A binding site that mixes exposed tryptophans and leucines with arginines, lysines and a glutamate sets a binder two chemical tasks at once. It has to shield the greasy side chains from water while finding partners for the charges right beside them. The site here, spread over helices, strands and loops, belonged to an HNH endonuclease from Streptomycetaceae, and the binder was a nanobody of 112 residues. All the structures and outcomes below were computational predictions, and none was tested in the laboratory.

Target sequence: MKRPGNVLTAVLAAHGGRCACHGACGKTHTGDDERCNATHSAKNKPLLAAPQTPHASEVQNAAAPLAELRPWCWACWRDALAAERARVSEQRSQELADMQIDLFDIGTDTAA

Starting nanobody: EVQLVESGGGLVQAGGSLRLSCVASGITISEAFMAWYRQPPGNERDWVATIDQGLTSYADSVKGRFTVSRDNAKNTLYLQMNSLEPEDTATYYCWDFDNDIWGQGTLVTVSS

Folding the sequences together gives this model.
């Protein structure tokens, strides 16, 4: 049904114990390879197995296949997810604005 | 202000089950990055489980026995604990990562 709790173990084995963020969180990482330096701490703050590219949708993130998962520190994951949700929200707002311009742009000069 | 209140702890025989609750106020649990920690008597606080949206992960010692979930309508985080062992005896805390807020804890004692 759901992926087993062993998913993080598999992701760490495949990708190492270091956060995989290269800047999707919106920060410029100053570590080697321009990559976050946060490392796995099993007792304190473990890395999160989460999609390499965050989805705005909770369902898509939860359903992502094992091959798509990467290790993330919590801070980078939360910021990257927020950035993706902001991008999708902005795209929707622009689509709505474009539709409103089409509907009301017949001889009227009204700033939105 | 953010508040977290745990409940559901108690005395249970080995092999039994308990469900812990963490009722949140001041945050929306469906959007929060939440974790369960536990502090065994005389020991440090150890990570148990994490939930962010539909992404969950578990410490090796509890995999297959514990399940984290939430009820968004009640703004409540749950920890279902099955097949309890004496080693699970601890004070259990919920934690909100984004605000760095802890609950006061609920004691679970597992007798042999």
């Amino acid at each position: 049904m759901k992926r087993p709790g062993n998913v993080l173990t598999a992701v760490l084995a495949a990708h190492g114990g270091r956060c995989a963020c290269h800047g999707a969180c919106g920060k410029t990482h100053t570590g080697d390879d321009e990559r976050c330096n946060a490392t796995h701490s099993a007792k304190n703050k473990p890395l999160l197995a989460a999609p390499q590219t965050p989805h705005a949708s909770e369902v898509q993130n939860a359903a992502a296949p094992l091959a798509e998962l990467r290790p993330w520190c919590w801070a980078c994951w939360r910021d990257a997810l927020a950035a993706e949700r902001a991008r999708v929200s902005e795209q929707r707002s622009q689509e709505l604005a474009d539709m409103q311009i089409d509907l009301f742009d017949i001889g009227t000069d009204t700033a939105a | 202000e953010v508040q977290l209140v745990e409940s559901g702890g108690g005395l249970v025989q080995a092999g039994g089950s308990l469900r812990l609750s963490c009722v949140a106020s001041g945050i929306t649990i469906s959007e929060a990055f939440m974790a369960w920690y536990r502090q065994p008597p005389g020991n440090e606080r150890d990570w148990v489980a994490t939930i962010d949206q539909g992404l969950t992960s578990y410490a090796d010692s509890v995999k297959g026995r514990f399940t984290v979930s939430r009820d968004n309508a009640k703004n409540t985080l749950y920890l279902q604990m099955n097949s309890l062992e004496p080693e699970d005896t601890a004070t259990y805390y919920c934690w909100d990562f984004d605000n760095d807020i802890w609950g006061q804890g609920t004691l679970v004692t597992v007798s042999s």

Residues are numbered sequentially along each chain, without an antibody numbering scheme. In the starting model, the nanobody's Phe33, Trp95 and Phe97 gathered around the target's Trp74, while its Asp52 and Asp98 formed salt bridges with the target's Arg78. Framework residues reached the target's loop around Lys43. Each step edited the best nanobody so far, the running best, and was compared with it.

In the first step, lysine in place of Leu55 and histidine in place of Phe97 seemed to diminish predicted affinity sharply. The leucine had rested against the target's Asn61 and Trp77, and the phenylalanine against its Trp74, Ala75 and Arg78. The variant could not be placed reliably on the target. Making two hydrophobic contacts more polar was a plausible cause, and the starting design stayed.

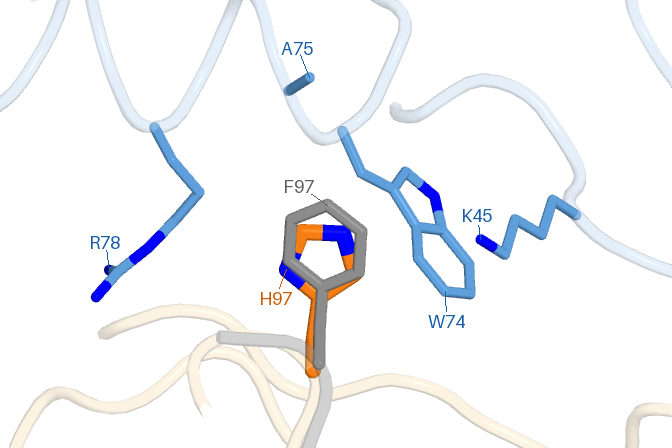
Histidine in place of Phe97, overlaid on the earlier pose near target Trp74, Ala75 and Arg78, with the old side chain gray, the new one orange and target residues blue. These views use one predicted model apiece and draw its polar contacts as dashes; some don't hold up in repeat predictions, and the text doesn't count them.

After serine in place of Gln53 and leucine in place of Gly54, the binder showed a loss in predicted affinity relative to the running best. Gln53 had touched the target's Glu58 and hydrogen-bonded to its Arg85, and Gly54 had made a backbone hydrogen bond with Glu58. No dependable binding position emerged. Serine may have been too short, or leucine too bulky, and both were dropped.

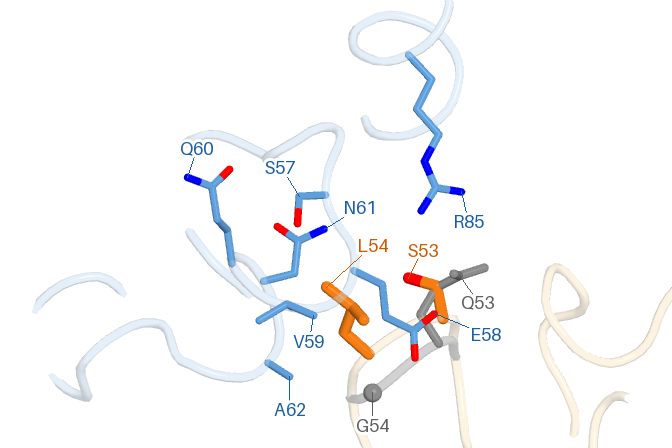
Serine in place of Gln53 and leucine in place of Gly54, overlaid on the earlier pose near target Glu58, Asn61 and Arg85.

With tyrosine in place of both Phe33 and Phe97, the modelled association with the target deteriorated badly. Both rings had lain against the target's Trp74 and Arg78, and the new complex was too uncertain to interpret. Each tyrosine added just a hydroxyl, but that group needs room and a hydrogen-bond partner. Either or both might have lacked them, and the pair was set aside.

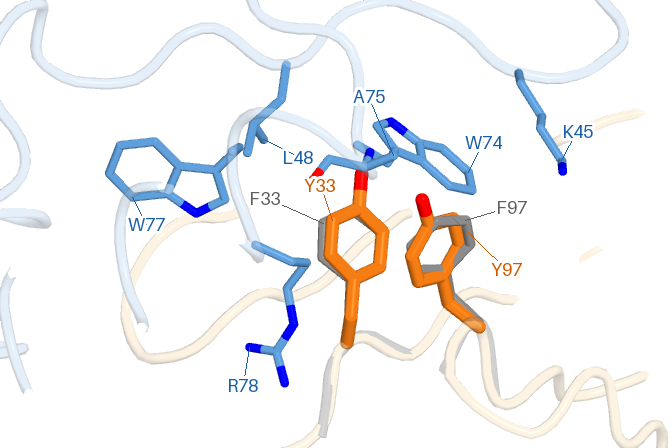
Tyrosine in place of Phe33 and Phe97, overlaid on the earlier pose near target Trp74, Ala75, Trp77 and Arg78.

Our calculations indicated that leucine in place of Met34 and valine in place of Leu55 favored complex formation. Residue 34 had no lasting target contact in either form. Residue 55 exchanged the target's Asn61 and Trp77 for Leu48 and Ala50, nonpolar strand residues that should suit a valine. The binder's Gly54 lost its backbone hydrogen bond to target Glu58, while Gln53 gained one to target Asn61, suggesting that the CDR2 loop had resettled. Both edits entered the running best.

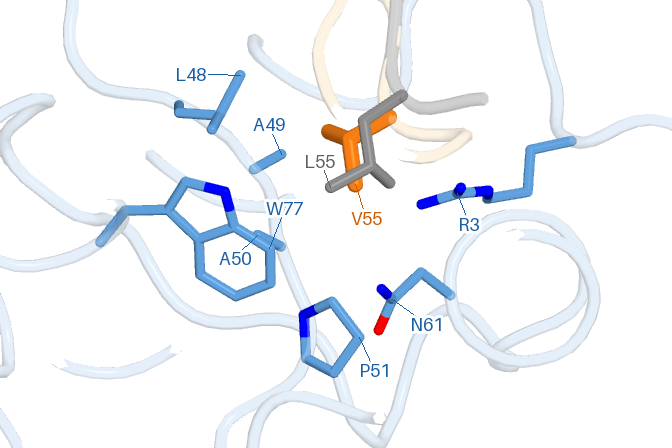
Valine in place of Leu55, with target Leu48, Ala50, Asn61 and Trp77.

The next step combined serine in place of Ala32, leucine in place of Val55 and asparagine in place of Ser57, and came out as a predicted improvement. Ser57 had only grazed the target's Leu48, whereas asparagine lay against Leu48 and Ala49 and hydrogen-bonded to the Ala49 backbone. An amide is well suited to the edge of a strand. The restored leucine kept valine's contacts and added target Trp77, while residue 32 still just brushed target Arg78. The binder's Gln53 lost its bond to target Asn61. All three edits were carried forward, their separate contributions unknown.

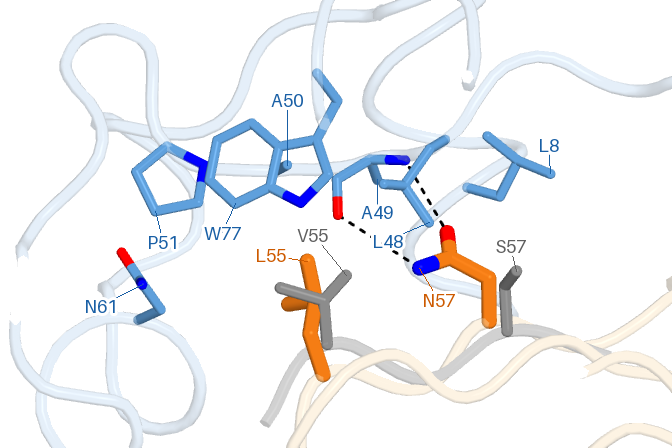
Leucine in place of Val55 and asparagine in place of Ser57, with target Leu48, Ala49, Ala50 and Trp77.

Tyrosine in place of Leu55 and asparagine in place of Tyr58 seemed to cut predicted affinity severely. Leu55 had nestled among the target's Leu48, Ala50 and Trp77, and Tyr58 had made a backbone hydrogen bond with its Asn6. With no trustworthy complex to inspect, crowding by the large ring at 55 was only a guess. Neither edit was kept.

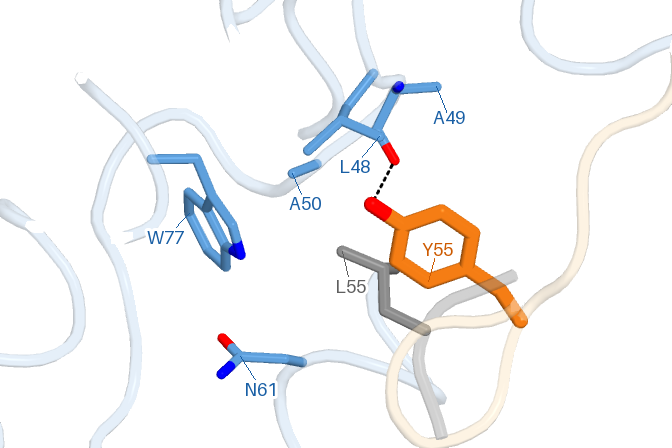
Tyrosine in place of Leu55, with target Leu48, Ala50 and Trp77.

After glycine in place of both Asn57 and Tyr58, the binder showed a large loss in computed affinity and no reliable placement. The amide that had bonded to the target's Ala49 was gone. Glycine could in principle have kept the backbone bond to target Asn6, but two in a row may have left the segment too flexible. The running best stood.

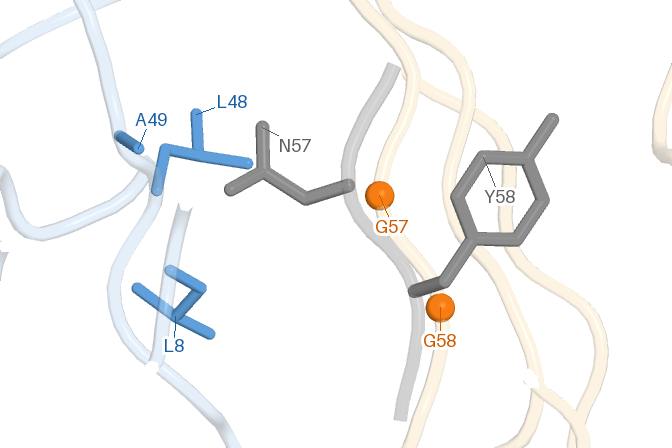
Glycine in place of Asn57 and Tyr58, with target Leu8, Leu48 and Ala49.

With alanine in place of Gly54, leucine in place of Asn57 and tyrosine in place of Asp98, the predicted association worsened greatly. Gly54 had only skimmed the target's Glu58 and Ala62, but the other two had made specific polar contacts. Leucine's side chain could not hydrogen-bond to target Ala49, and tyrosine could not form a salt bridge with target Arg78. The variant had no convincing position and was discarded.

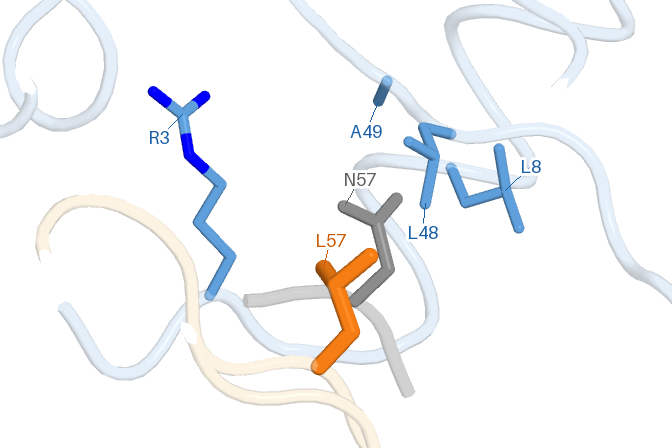
Leucine in place of Asn57, with target Leu8, Leu48 and Ala49.

Our calculations indicated that threonine in place of Leu55 and lysine in place of Asn57 strongly disfavored complex formation. Both old residues had covered the target's Leu48, and the new contacts could not be established. Threonine has nearly the shape of valine, so its hydroxyl was a suspect, but so was a long, charged lysine where a short amide had fitted. Both were left behind.

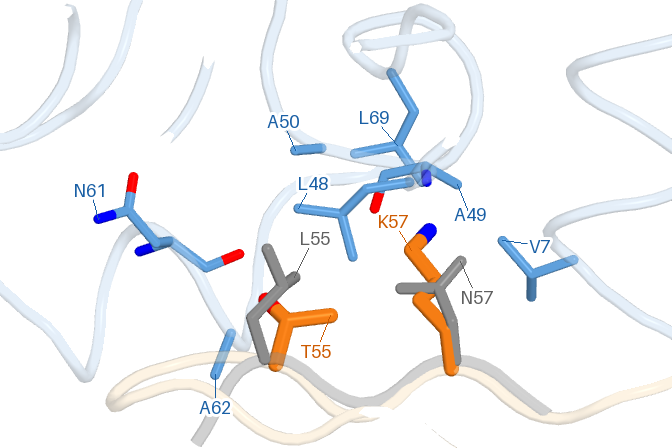
Threonine in place of Leu55 and lysine in place of Asn57, overlaid on the earlier pose near target Leu48, Ala49 and Ala50.

Glutamate in place of Gln53 and proline in place of Asn57 amounted to a major predicted setback, and neither was retained. The binder's position became uncertain. Glutamate might have paired with the target's Arg85, as glutamine had, but it also brought a negative charge close to target Glu58. Proline, which constrains the backbone, had no hydrogen-bond donor to offer target Ala49.

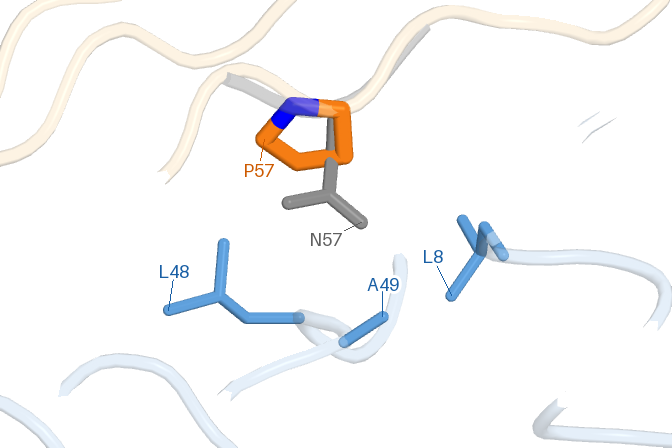
Proline in place of Asn57, overlaid on the earlier pose near target Leu8, Leu48 and Ala49.

Glutamate in place of Phe33, together with leucine in place of both Trp95 and Phe97, seemed to reduce predicted affinity drastically. All three aromatic residues had touched the target's Trp74, and no credible complex formed without them. Smaller side chains, one of them charged, probably could not cover the same surface. The running best was unchanged.

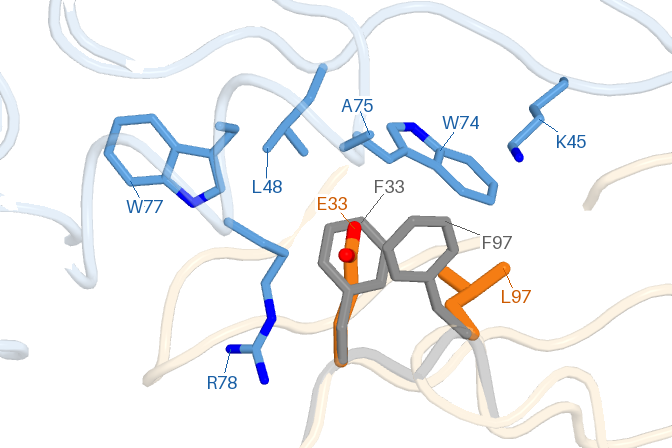
Glutamate in place of Phe33 and leucine in place of Phe97, overlaid on the earlier pose near target Trp74, Ala75 and Arg78.

After leucine in place of Phe33, aspartate in place of Asn57 and arginine in place of Tyr58, the binder showed a steep fall in predicted affinity. Its placement was unreliable, so the causes were speculative. Leucine offered no flat face to the target's Trp74 and Arg78, and aspartate, although shaped like asparagine, normally cannot donate a hydrogen bond to a backbone such as that of target Ala49. None of the three was adopted.

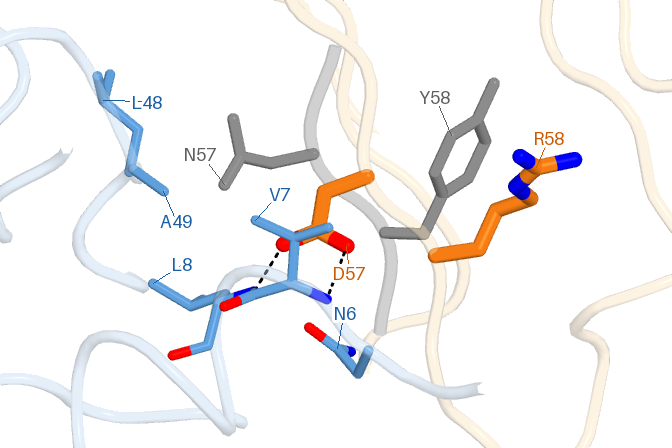
Aspartate in place of Asn57 and arginine in place of Tyr58, with target Asn6, Leu48 and Ala49.

With aspartate in place of Glu31 and methionine in place of Phe97, the modelled association seemed to hold. Residue 31 kept its backbone hydrogen bond with the target's Arg78. Methionine still lay against target Trp74 and Arg78, though it lost phenylalanine's contacts with Lys45 and Ala75. A flexible, nonpolar chain could apparently stand in for the ring here, but with no clear gain the running best stayed.

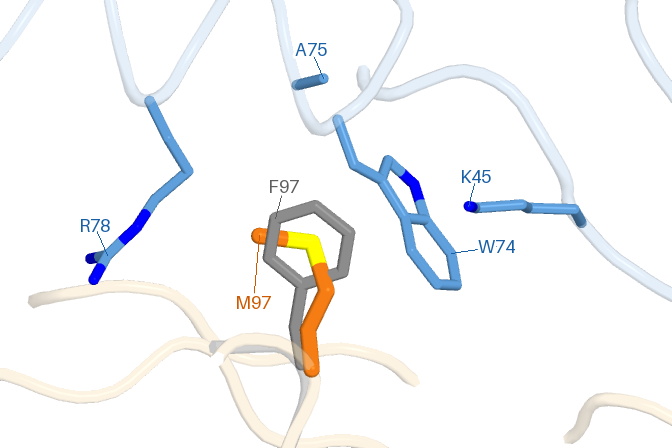
Methionine in place of Phe97, with target Lys45, Trp74, Ala75 and Arg78.

Our calculations indicated that valine in place of Leu55 and tyrosine in place of Phe97 favored complex formation. Valine kept all three of leucine's target partners, Leu48, Ala50 and Trp77. Tyrosine left target Lys45 but stayed against Trp74 and Arg78 and hydrogen-bonded to the Ala75 backbone. Elsewhere, the binder's Glu31 gained a salt bridge with target Arg85, and Gln53 regained contact with target Asn61 and Leu81. Both edits joined the running best. The result cast suspicion on Tyr33 in the earlier double-tyrosine step, although the surrounding sequence had changed since.

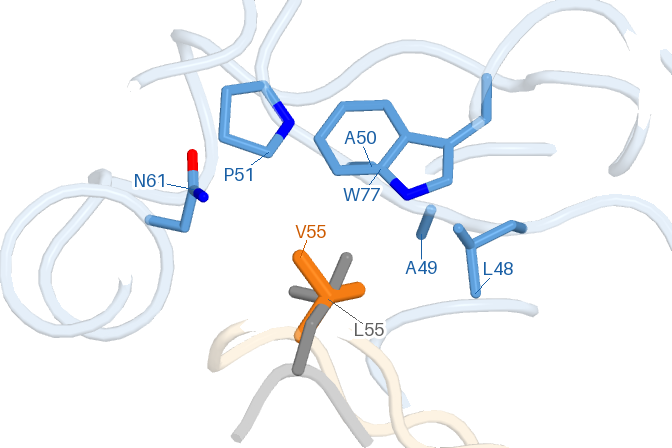
Valine in place of Leu55, with target Leu48, Ala50, Asn61 and Trp77.

Threonine in place of Asp52 and tyrosine in place of Trp95 added up to a predicted setback. Asp52 had hydrogen-bonded to the target's Trp77 and formed a salt bridge with its Arg78, whereas neutral threonine only grazed Leu48 and Trp77. The smaller ring at 95 lost steady contact with target Trp74. The binder's Glu31 and Trp47 also lost contacts, suggesting wider loosening, and the edits were dropped.

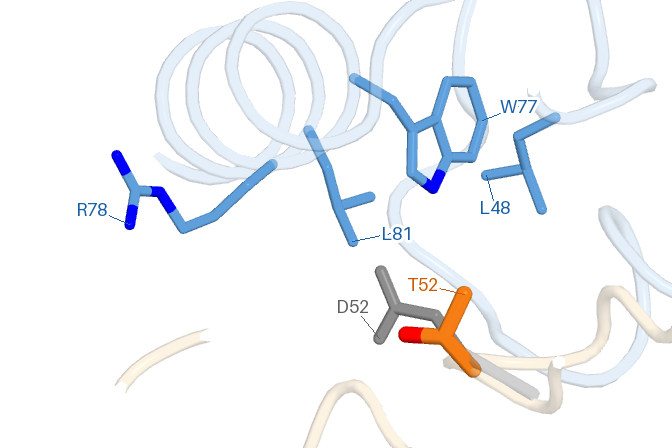
Threonine in place of Asp52, with target Leu48, Trp77 and Arg78.

Tyrosine in place of Phe33, leucine in place of Gly54 and phenylalanine in place of Asn57 seemed to lower predicted affinity greatly. Phe33 had been sitting among the target's Trp74, Trp77 and Arg78, Gly54 close to its Glu58, Asn61 and Ala62, and Asn57 against its strand. Every replacement was larger, so crowding was plausible, but the model was too uncertain to show it. None was kept.

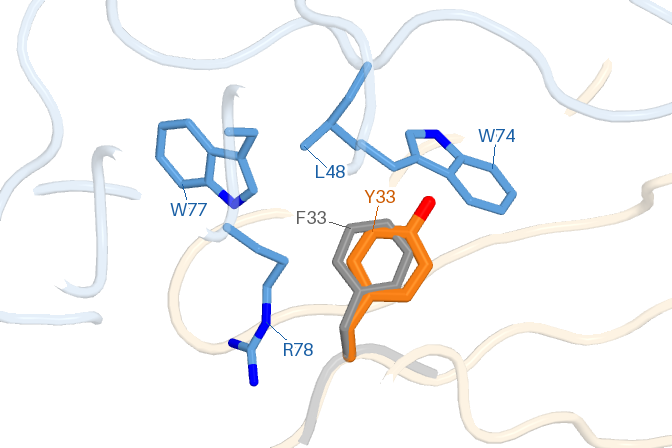
Tyrosine in place of Phe33, overlaid on the earlier pose near target Trp74, Trp77 and Arg78.

After threonine in place of Gln53 and glutamate in place of Tyr97, the binder showed a large loss in computed affinity. Threonine touched the target's Glu58 and Leu81 but lacked the hydrogen bonds to Asn61 and Arg85. Glutamate still touched target Trp74 and formed a salt bridge with Lys45, yet gave up Arg78 and the bond to Ala75. The binder's Glu31 and Trp47 lost contacts too. One new ion pair apparently could not repay all this, and the running best remained.

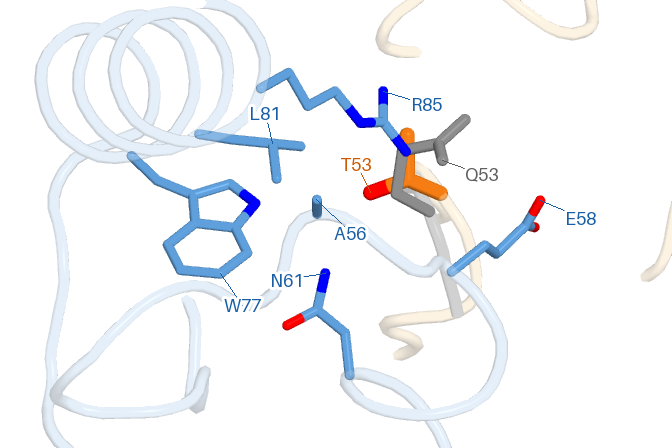
Threonine in place of Gln53, with target Glu58, Asn61, Leu81 and Arg85.

With arginine in place of Gln53 and glutamine in place of Asp98, the predicted association deteriorated sharply, leaving no dependable complex. The old residues had engaged the target's Arg85 and Arg78, respectively. Adding a positive charge beside one arginine and removing a negative charge from the other probably made the surfaces less complementary. Both edits were rejected.

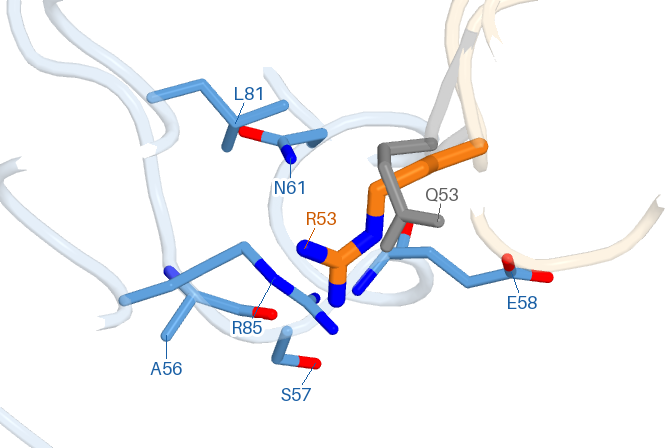
Arginine in place of Gln53, overlaid on the earlier pose near target Glu58, Leu81 and Arg85.

Our calculations indicated that leucine in place of both Asp52 and Gly54 strongly disfavored complex formation. Leu52 lay against the target's Leu48, and Leu54 reached its Glu58 and Val59. However, the aspartate's bonds to target Trp77 and Arg78 vanished, as did those from the binder's Glu31 to target Arg78 and Arg85. Extra nonpolar contact seemed a poor trade for that polar network, and neither edit was carried forward.

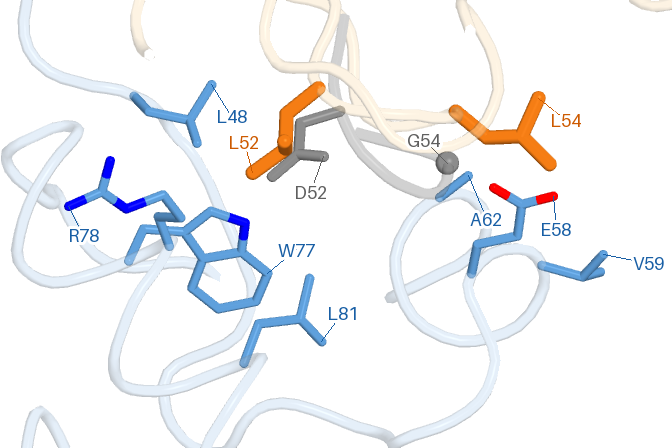
Leucine in place of Asp52 and Gly54, with target Leu48, Glu58, Val59, Trp77 and Arg78.

The best design overall was therefore the one from the step that paired Val55 with Tyr97. It differed from the start by Ser32, Leu34, Val55, Asn57 and Tyr97, and it was predicted to be far better, with a confidently modelled interface.

Final nanobody: EVQLVESGGGLVQAGGSLRLSCVASGITISESFLAWYRQPPGNERDWVATIDQGVTNYADSVKGRFTVSRDNAKNTLYLQMNSLEPEDTATYYCWDYDNDIWGQGTLVTVSS

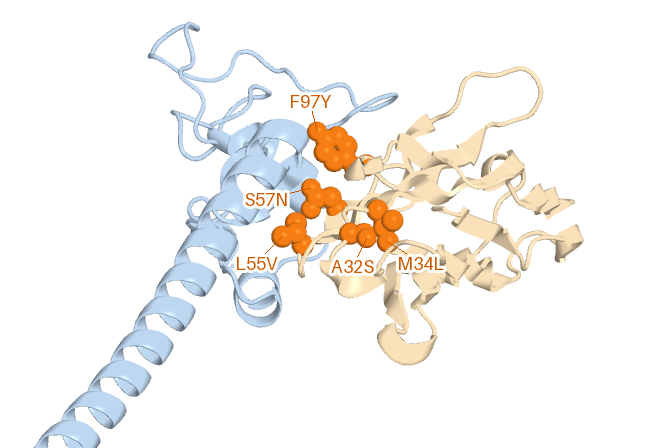
The final complex, with the target pale blue, the binder pale orange and the side chains that differ from the start as orange spheres.

For this target, the predictions favored broad nonpolar cover over Trp74 and Arg78, supplied by the binder's Phe33, Trp95 and Tyr97. Position 97 accepted phenylalanine, methionine or tyrosine, the last adding a hydrogen bond to target Ala75. They also favored acids facing the target's arginines: Asp52 and Asp98 at Arg78, and Glu31 at Arg85. The framework contributed as well, with the binder's Asp46 and Trp47 meeting target Lys43 and its Arg70 pairing with target Glu58, although these positions were never varied.

Along CDR2, the predictions favored glutamine at 53 to reach the target's Arg85, glycine at 54, valine or leucine at 55 against target Leu48, Ala50 and Trp77, and asparagine at 57 to bond with the target's strand backbone. They argued against removing the aspartates at 52 and 98, enlarging 54, making 55 polar or aromatic, putting an acid at 97, and replacing Phe33, Trp95, Asn57 or Tyr58. Because edits always came in groups, these preferences describe patterns across the steps, and no single residue's effect was isolated.